# Shaping a minibinder against SecD

SecD is a subunit of the bacterial preprotein translocase, which moves proteins across the cell membrane. The target sequence used here may represent just one domain.

Target: MKPHDILPDDTNSVVLDGVTVRKGTVGAFIVNARALADEGSDTAARAAALEDALALVPAMERLGVFDVFRISDESLAAAVAAVRDR

Starting binder, 93 residues: SKREKKLKRVLVIAALMLWPFTRGDPELKELEEELYEKVDEGDLEEAVEVLMELMKKIKDESEEAREIVESIVEAFKENIPEYGEKLEKVMNQ

In silico complex, binder last:
């Protein structure tokens, strides 16, 4: 899921300390994290959810999300950390 | 101030986390708009009050909603301790 998928009828953005982000960015990350954790989903769907979640990391890091919010799932946290290190 | 910048950041991130619940509800959307207005005006204590009202209305909508609201409480407890206990009490209302 991508931010614009959450905002099909709304293009509103938020600006925080010069960082502009779609209002759906954080919600999309949460939805993708939950979809990745859903063992009822097939492998392709979970791989797509992981890819979409990781694509949101640069915007979320610019907002400082990971300074105040912790990812409880160890494997997702490791994947996010790898993207942040790039 | 540094403390004010951190409070503003936590408030905005919390609002973004709640956006999936506010976008489809006119009353909640109005509260969201008020929250951003208070942040923009620098009325951060009032912005916290608006956030608490949003949390109170959203926390019982689903298990997902409750988990998100609890995450917001934990973020305040860790980053803005002076509001942490106040926000935690919302979970009991």
């Amino acid at each position: 899921m991508k931010p614009h998928d959450i905002l099909p009828d709304d293009t509103n953005s938020v600006v925080l300390d010069g960082v502009t982000v779609r209002k759906g960015t954080v919600g999309a990350f949460i939805v993708n994290a939950r979809a990745l954790a859903d063992e009822g989903s097939d492998t392709a769907a979970r791989a797509a959810a992981l890819e979409d979640a990781l694509a949101l990391v640069p915007a979320m890091e610019r907002l400082g999300v990971f300074d105040v919010f912790r990812i409880s799932d160890e494997s997702l946290a490791a994947a996010v950390a790898a993207v942040r290190d790039r | 101030s540094k403390r004010e910048k951190k409070l503003k950041r936590v408030l905005v991130i919390a609002a973004l986390m709640l956006w999936p619940f506010t976008r489809g509800d006119p009353e909640l959307k109005e509260l969201e708009e008020e929250l951003y207005e208070k942040v923009d005006e620098g009325d951060l204590e009032e912005a916290v009050e608006v956030l608490m009202e949003l949390m109170k209305k959203i926390k019982d909508e689903s298990e997902e909603a409750r988990e998100i609201v609890e995450s917001i409480v934990e973020a305040f407890k860790e980053n803005i301790p002076e509001y942490g206990e106040k926000l935690e009490k919302v979970m009991n209302q």

The target site combined hydrophobic residues, including Val14, Leu16, Val26, Ile30, Val68 and Phe69, with charged ones such as Lys23, Arg34, Asp67 and Arg70. The binder faced it with helices 1, 2 and 4.

All structures and effects on binding below were computed rather than measured, so they are best read as plausible estimates. Each design added mutations to the best binder so far, called the reference.

## Design 1: Arg23Met and Glu67Asp

Binder Arg23, on helix 1, had no stable target contact, while Glu67, on helix 4, formed a salt bridge with target Arg34. The mutations were predicted to leave stability about the same, and the reference stayed.

Met23 found no steady partner, Asp67 kept the bridge, and binder Lys8 gained one with target Asp17. A shorter acid apparently sufficed at position 67.

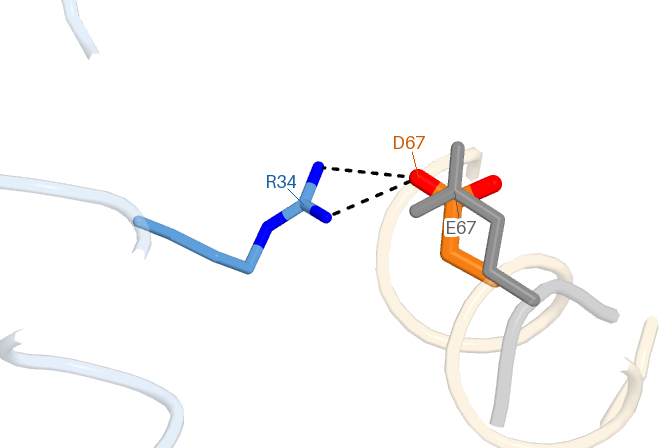
Glu67Asp beside target Arg34, with the old side chain in gray, the new one in orange and target residues in blue. Dashes in these pictures mark polar contacts in a single prediction; some don't hold up in repeat predictions, and the text doesn't count them.

## Design 2: Val12Ile and Glu67Gln

Val12, on binder helix 1, rested against target Leu16, and binder Glu67 paired with target Arg34. This combination was computed to be unfavorable.

Ile12 reached target Val14 as well as Leu16, but Gln67 only grazed Arg34. Losing the charge pair may have outweighed the added packing.

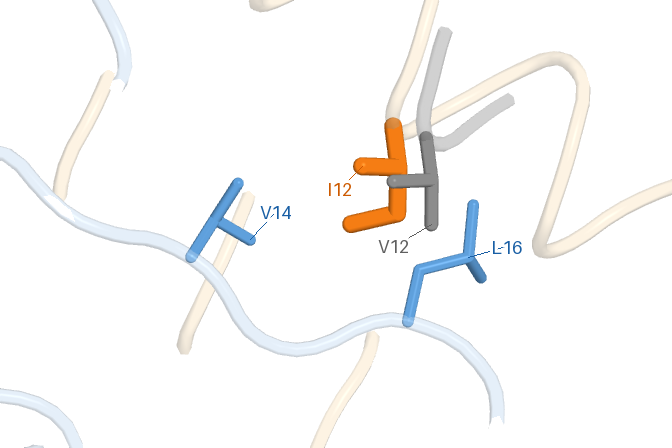
Val12Ile with target Val14 and Leu16.

## Design 3: Leu16Ala and Pro20Asp

On helix 1, the binder's Leu16 nestled among target Val14, Lys23, Val26 and Leu63, while its Pro20 brushed target Gly27. The mutations were predicted to destabilize the complex greatly.

No reliable binding arrangement emerged. Alanine probably left a hydrophobic space unfilled, though putting a charge so near the target could also have hurt.

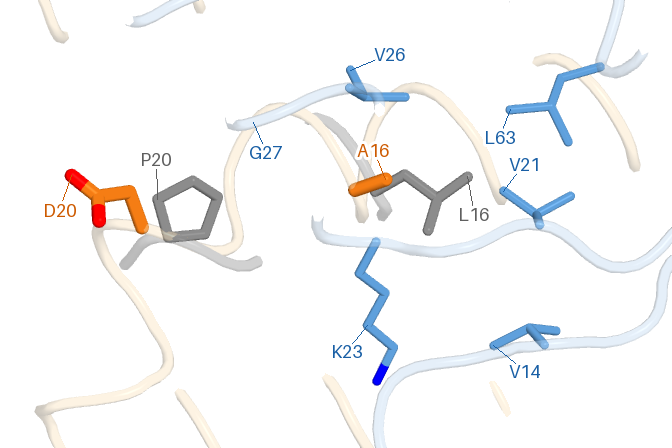
Leu16Ala and Pro20Asp with target Val14, Lys23, Val26, Gly27 and Leu63.

## Design 4: Trp19Glu and Arg23Lys

Trp19, on binder helix 1, lay against target Lys23 and Gly24; binder Arg23 had no regular partner. The computed effect was unfavorable.

Glu19 touched target Lys23, and the new lysine met target Ile6. Binder Pro20 and Tyr36 gained packing, but Glu32 lost its salt bridge to target Lys23. That loss, or removal of the broad aromatic ring, may explain the result.

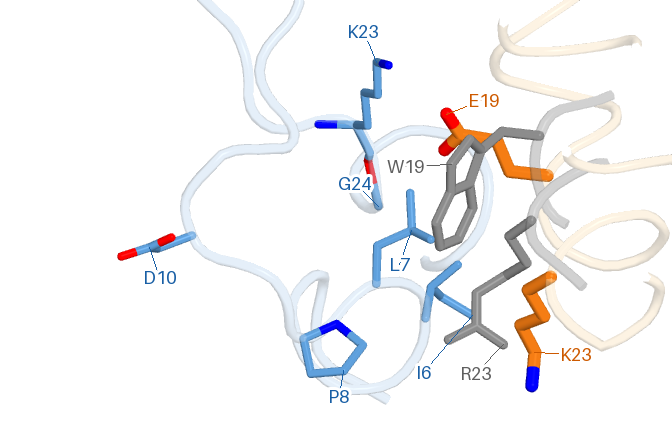
Trp19Glu and Arg23Lys with target Ile6, Leu7, Lys23 and Gly24.

## Design 5: Ile13Thr and Ala75Ser

Binder Ile13, on helix 1, contacted target Leu63 and Val65, while Ala75, on helix 4, scarcely reached target Val68. Together the mutations were predicted to stabilize the complex, and both entered the reference.

Thr13 sat against target Val65 and Phe69. Ser75 also touched Phe69 and hydrogen-bonded to the target's Val68 backbone. Binder Arg9 traded target Leu16 for Gly64, Val68 and a salt bridge with Asp67. Small hydroxyl-bearing residues may allow a close fit here, although neither mutation was tested alone.

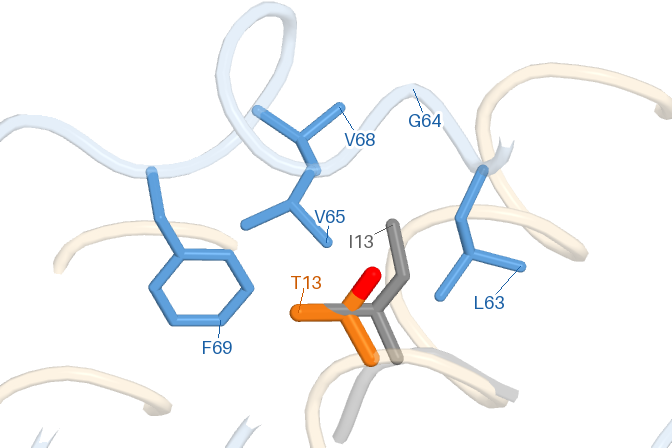
Ile13Thr with target Leu63, Val65, Val68 and Phe69.

## Design 6: Arg23Phe and Ile68Val

Binder Arg23 lacked a lasting contact, whereas Ile68, on helix 4, leaned on target Ile30. This design was computed to be strongly unfavorable.

Phe23 picked up target Ile6, but Val68 left Ile30 and merely skimmed target Arg34. Shortening the isoleucine plausibly cost useful packing, though the phenylalanine may share responsibility.

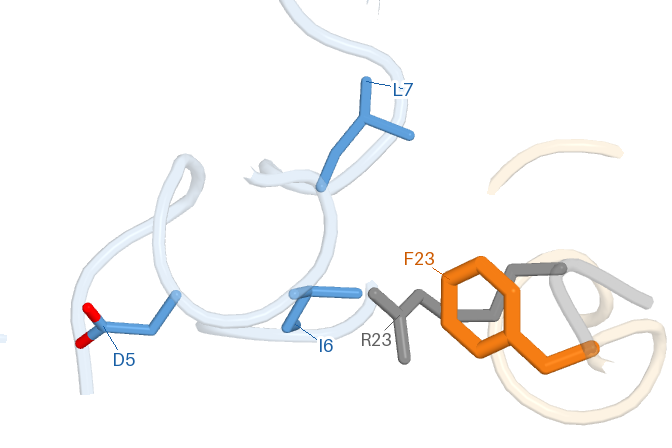
Arg23Phe with target Asp5, Ile6 and Leu7.

## Design 7: Ala14Lys and Arg23Glu

On binder helix 1, Ala14 lightly touched target Phe69, and Arg23 had no settled contact. A large destabilization was predicted.

The binder could not be placed with confidence. A long, charged lysine may fit poorly beside the target's aromatic ring, and Glu23 might have been repelled by target Asp5.

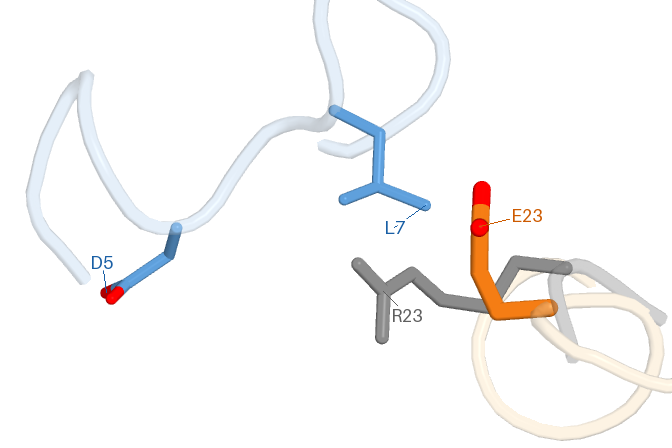
Arg23Glu laid onto the reference pose, with target Asp5 and Leu7.

## Design 8: Ile72Leu and Glu78Arg

On binder helix 4, Ile72 contacted target Phe69 and Glu78 formed a salt bridge with target Arg70. The pair was predicted to destabilize the complex.

Leu72 still met Phe69. Arg78 hydrogen-bonded to the target's Val68 backbone but lay against Arg70, so replacing attraction with repulsion was a likely cost.

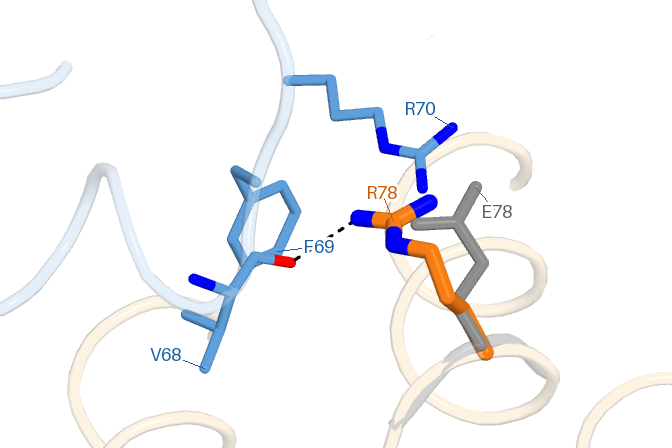
Glu78Arg with target Val68, Phe69 and Arg70.

## Design 9: Glu64Tyr and Ile72Glu

Binder Glu64, on helix 4, lay along target Arg34 and paired with its charge; binder Ile72 touched target Phe69. Replacing both was computed to be highly unfavorable.

The resulting geometry was uncertain. Presumably the design suffered from losing a salt bridge, pushing an acid against a hydrophobic ring, or both.

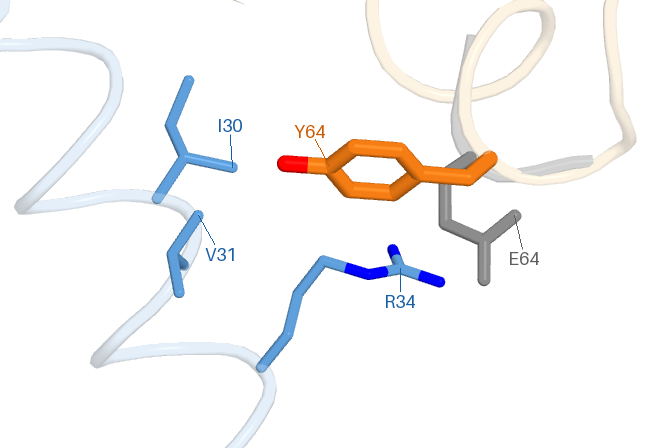
Glu64Tyr laid onto the reference pose, with target Ile30, Val31 and Arg34.

## Design 10: Arg9Ile and Met17His

Arg9, on binder helix 1, touched target Gly64 and Val68 and bridged to Asp67. Binder Met17 sat among target Val26, Ile30 and Phe69. The prediction was a much less stable complex.

No dependable pose was found. Polar, rigid histidine seems a poor substitute for flexible methionine in that greasy pocket, but its effect could not be separated from Arg9Ile.

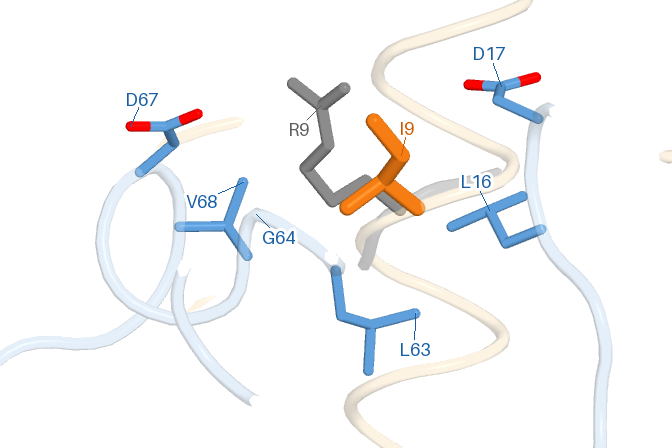
Arg9Ile laid onto the reference pose, with target Gly64, Asp67 and Val68.

## Design 11: Arg9Met and Thr13Phe

Binder Arg9 engaged target Gly64, Asp67 and Val68, and one turn along, Thr13 met target Val65 and Phe69. These mutations were computed to be very unfavorable.

The binder's position was left unresolved. Phenylalanine may have been too large for the space threonine occupied, and methionine could not preserve the salt bridge.

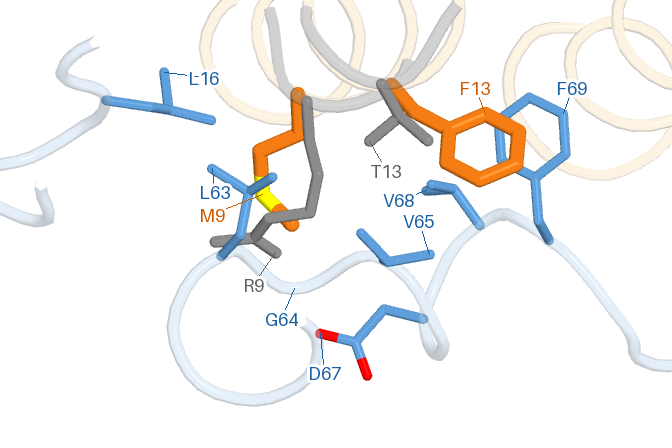
Arg9Met and Thr13Phe laid onto the reference pose, with target Val65, Asp67, Val68 and Phe69.

## Design 12: Ile72Phe and Ser75Ile

Binder Ile72 and Ser75 both touched target Phe69, with the serine also bonding to the target's Val68 backbone. Changing them was predicted to destabilize the complex severely.

The new contacts could not be trusted. Isoleucine has no hydroxyl for that hydrogen bond, and two larger side chains probably crowded Phe69.

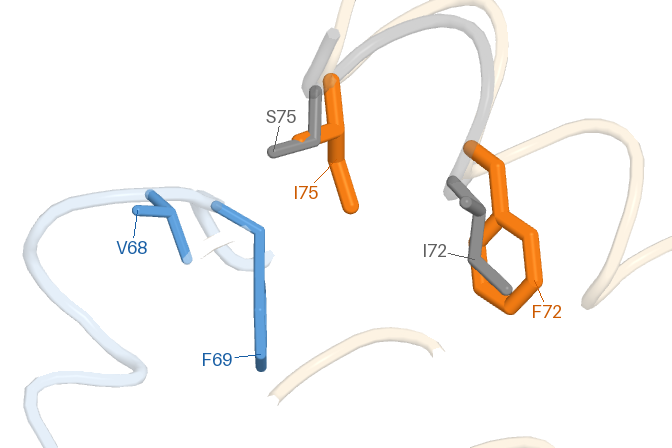
Ser75Ile and Ile72Phe with target Val68 and Phe69.

## Design 13: Arg9Ala and Ile68Leu

In the reference, binder Arg9 reached target Gly64, Asp67 and Val68, while binder Ile68 met target Ile30. The computed effect was roughly neutral, and neither mutation was kept.

Ala9 retained only Val68, Leu68 grazed Ile30, and binder Leu16 lost target Val14. The contacts do not explain this tolerance, but the Arg9 salt bridge appeared dispensable. That casts more suspicion on Met17His and Thr13Phe in the earlier pairs.

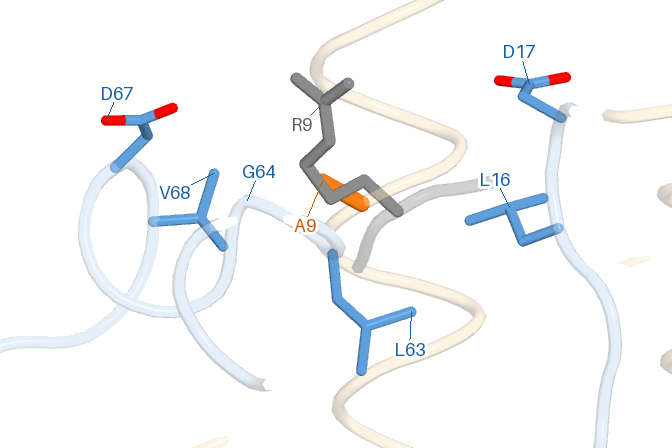
Arg9Ala with target Gly64, Asp67 and Val68.

## Design 14: Lys8Glu and Ser75Tyr

Lys8, on binder helix 1, rested on target Leu16. Binder Ser75 bonded to the target's Val68 backbone beside Phe69. The design was computed to be markedly unfavorable.

It yielded no convincing binding mode. Tyrosine likely overfilled the serine's space, as isoleucine may have, while Glu8 could have been repelled by target Asp17.

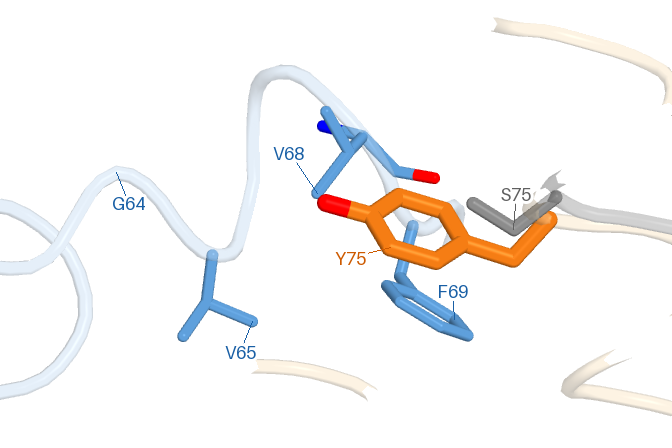
Ser75Tyr laid onto the reference pose, with target Val65, Val68 and Phe69.

## Design 15: Lys8Phe and Asn79Phe

Binder Lys8 contacted target Leu16, while Asn79, on helix 4, touched target Val68 and hydrogen-bonded to its backbone. The two phenylalanines were predicted to destabilize the complex.

Phe8 met target Asp17, Phe79 met target Asp67 and Val68, and binder Leu16 lost target Val14. Rings beside acidic residues were probably poor compensation for the missing hydrogen bond.

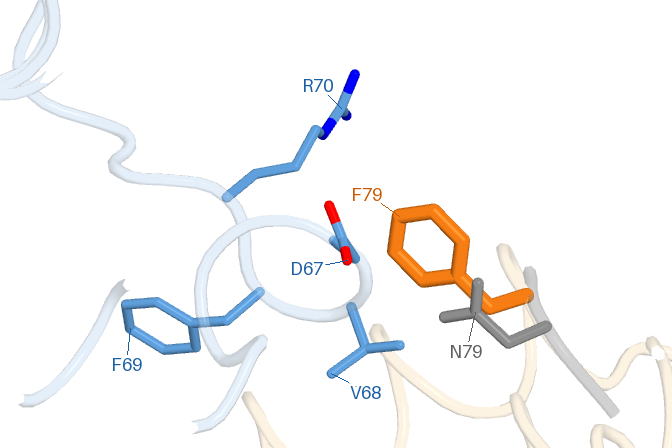
Asn79Phe with target Asp67, Val68, Phe69 and Arg70.

## Design 16: Lys6Gln and Glu64Thr

Lys6, on binder helix 1, made glancing contact with target Val68, and binder Glu64 formed a salt bridge with target Arg34. The mutations were computed to be unfavorable.

Gln6 remained marginal, while Thr64 touched and hydrogen-bonded to Arg34. A neutral partner may suit that arginine less well than an acid.

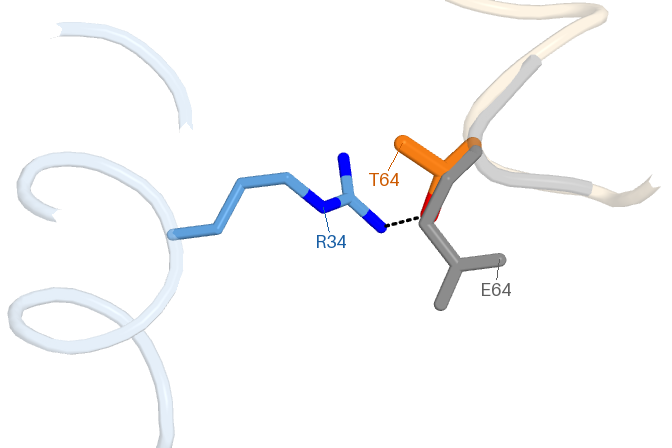
Glu64Thr with target Arg34.

## Design 17: Arg23Phe and Ile72Leu

Binder Arg23 had no consistent partner, and Ile72 sat against target Phe69. This pairing was predicted to destabilize the complex substantially.

Neither new residue held a target contact. Binder Trp19 gained target Leu7, while binder Arg9 lost target Val68. Looser packing around Phe69 may have mattered, though both designs containing Phe23 fared very poorly.

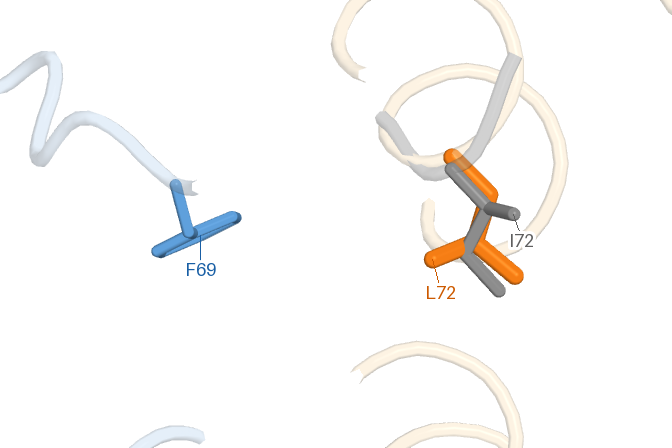
Ile72Leu with target Phe69.

## Design 18: Glu67Tyr and Ser71Tyr

On binder helix 4, Glu67 paired with target Arg34 and Ser71 just reached target Phe69. The computed result was strongly unfavorable.

Tyr67 had no stable contact. Tyr71 touched Phe69 and hydrogen-bonded to the target's Arg70 backbone, but binder Thr13 and Ile72 both lost Phe69, and Thr13 also lost target Val65. The bulky ring may have displaced existing packing, compounding the lost salt bridge.

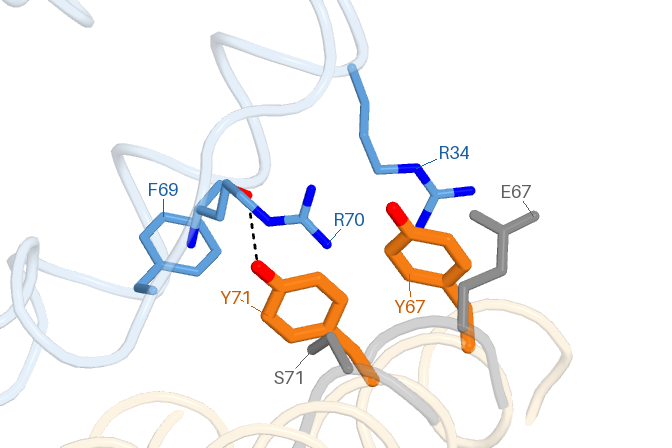
Ser71Tyr and Glu67Tyr with target Arg34, Phe69 and Arg70.

## Design 19: Val10Ile and Glu32Asp

Binder Val10, on helix 1, touched target Val68, and Glu32, on helix 2, bridged to target Lys23. These mutations were predicted to stabilize the complex, and both were kept.

Ile10 reached target Phe69 as well as Val68, and Asp32 preserved the bridge, although binder Trp19 lost target Gly24. Slightly fuller hydrophobic packing is a plausible reason, but the shorter acid may also have helped.

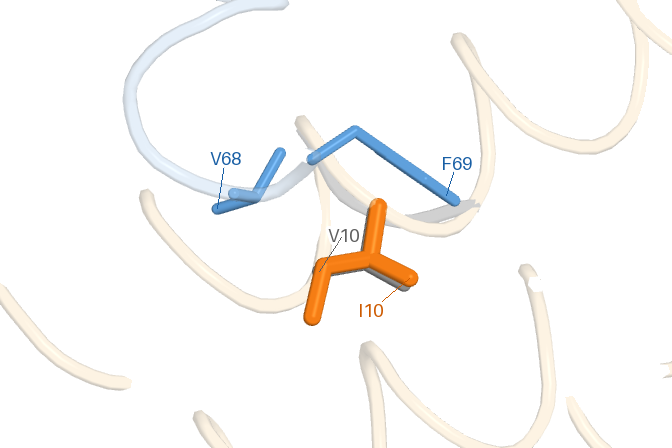
Val10Ile with target Val68 and Phe69.

## What this target wants

Design 19 was the overall best, carrying Val10Ile, Ile13Thr, Glu32Asp and Ala75Ser. It was computed to be more favorable than the start, with a confidently predicted interface.

Final binder: SKREKKLKRILVTAALMLWPFTRGDPELKELDEELYEKVDEGDLEEAVEVLMELMKKIKDESEEAREIVESIVESFKENIPEYGEKLEKVMNQ

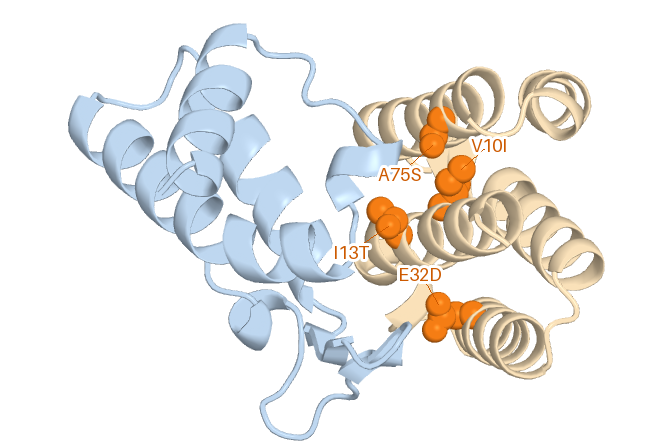
The final complex, with the target in pale blue, the binder in pale orange and side chains that differ from the start as orange spheres.

Because mutations came in pairs, preferences at single positions remain inferences. The predictions favor a hydrophobic center, with binder Leu16 against target Val14 and Val26, and binder Met17 among target Val26, Ile30 and Phe69, flanked by the binder's Trp19 and Ile68. Around target Val68 and Phe69, they favor isoleucine at binder positions 10 and 72, compact threonine at 13, and Ser75 and Asn79 to hydrogen-bond with the target backbone.

At the edges, the predictions favor acids facing the target's basic residues: binder position 32 for Lys23, 64 and 67 for Arg34, and 78 for Arg70. They argue against removing those charges, trimming binder Leu16, placing charges at 14 or 72, or adding bulky side chains at 13, 71 or 75, close to target Phe69.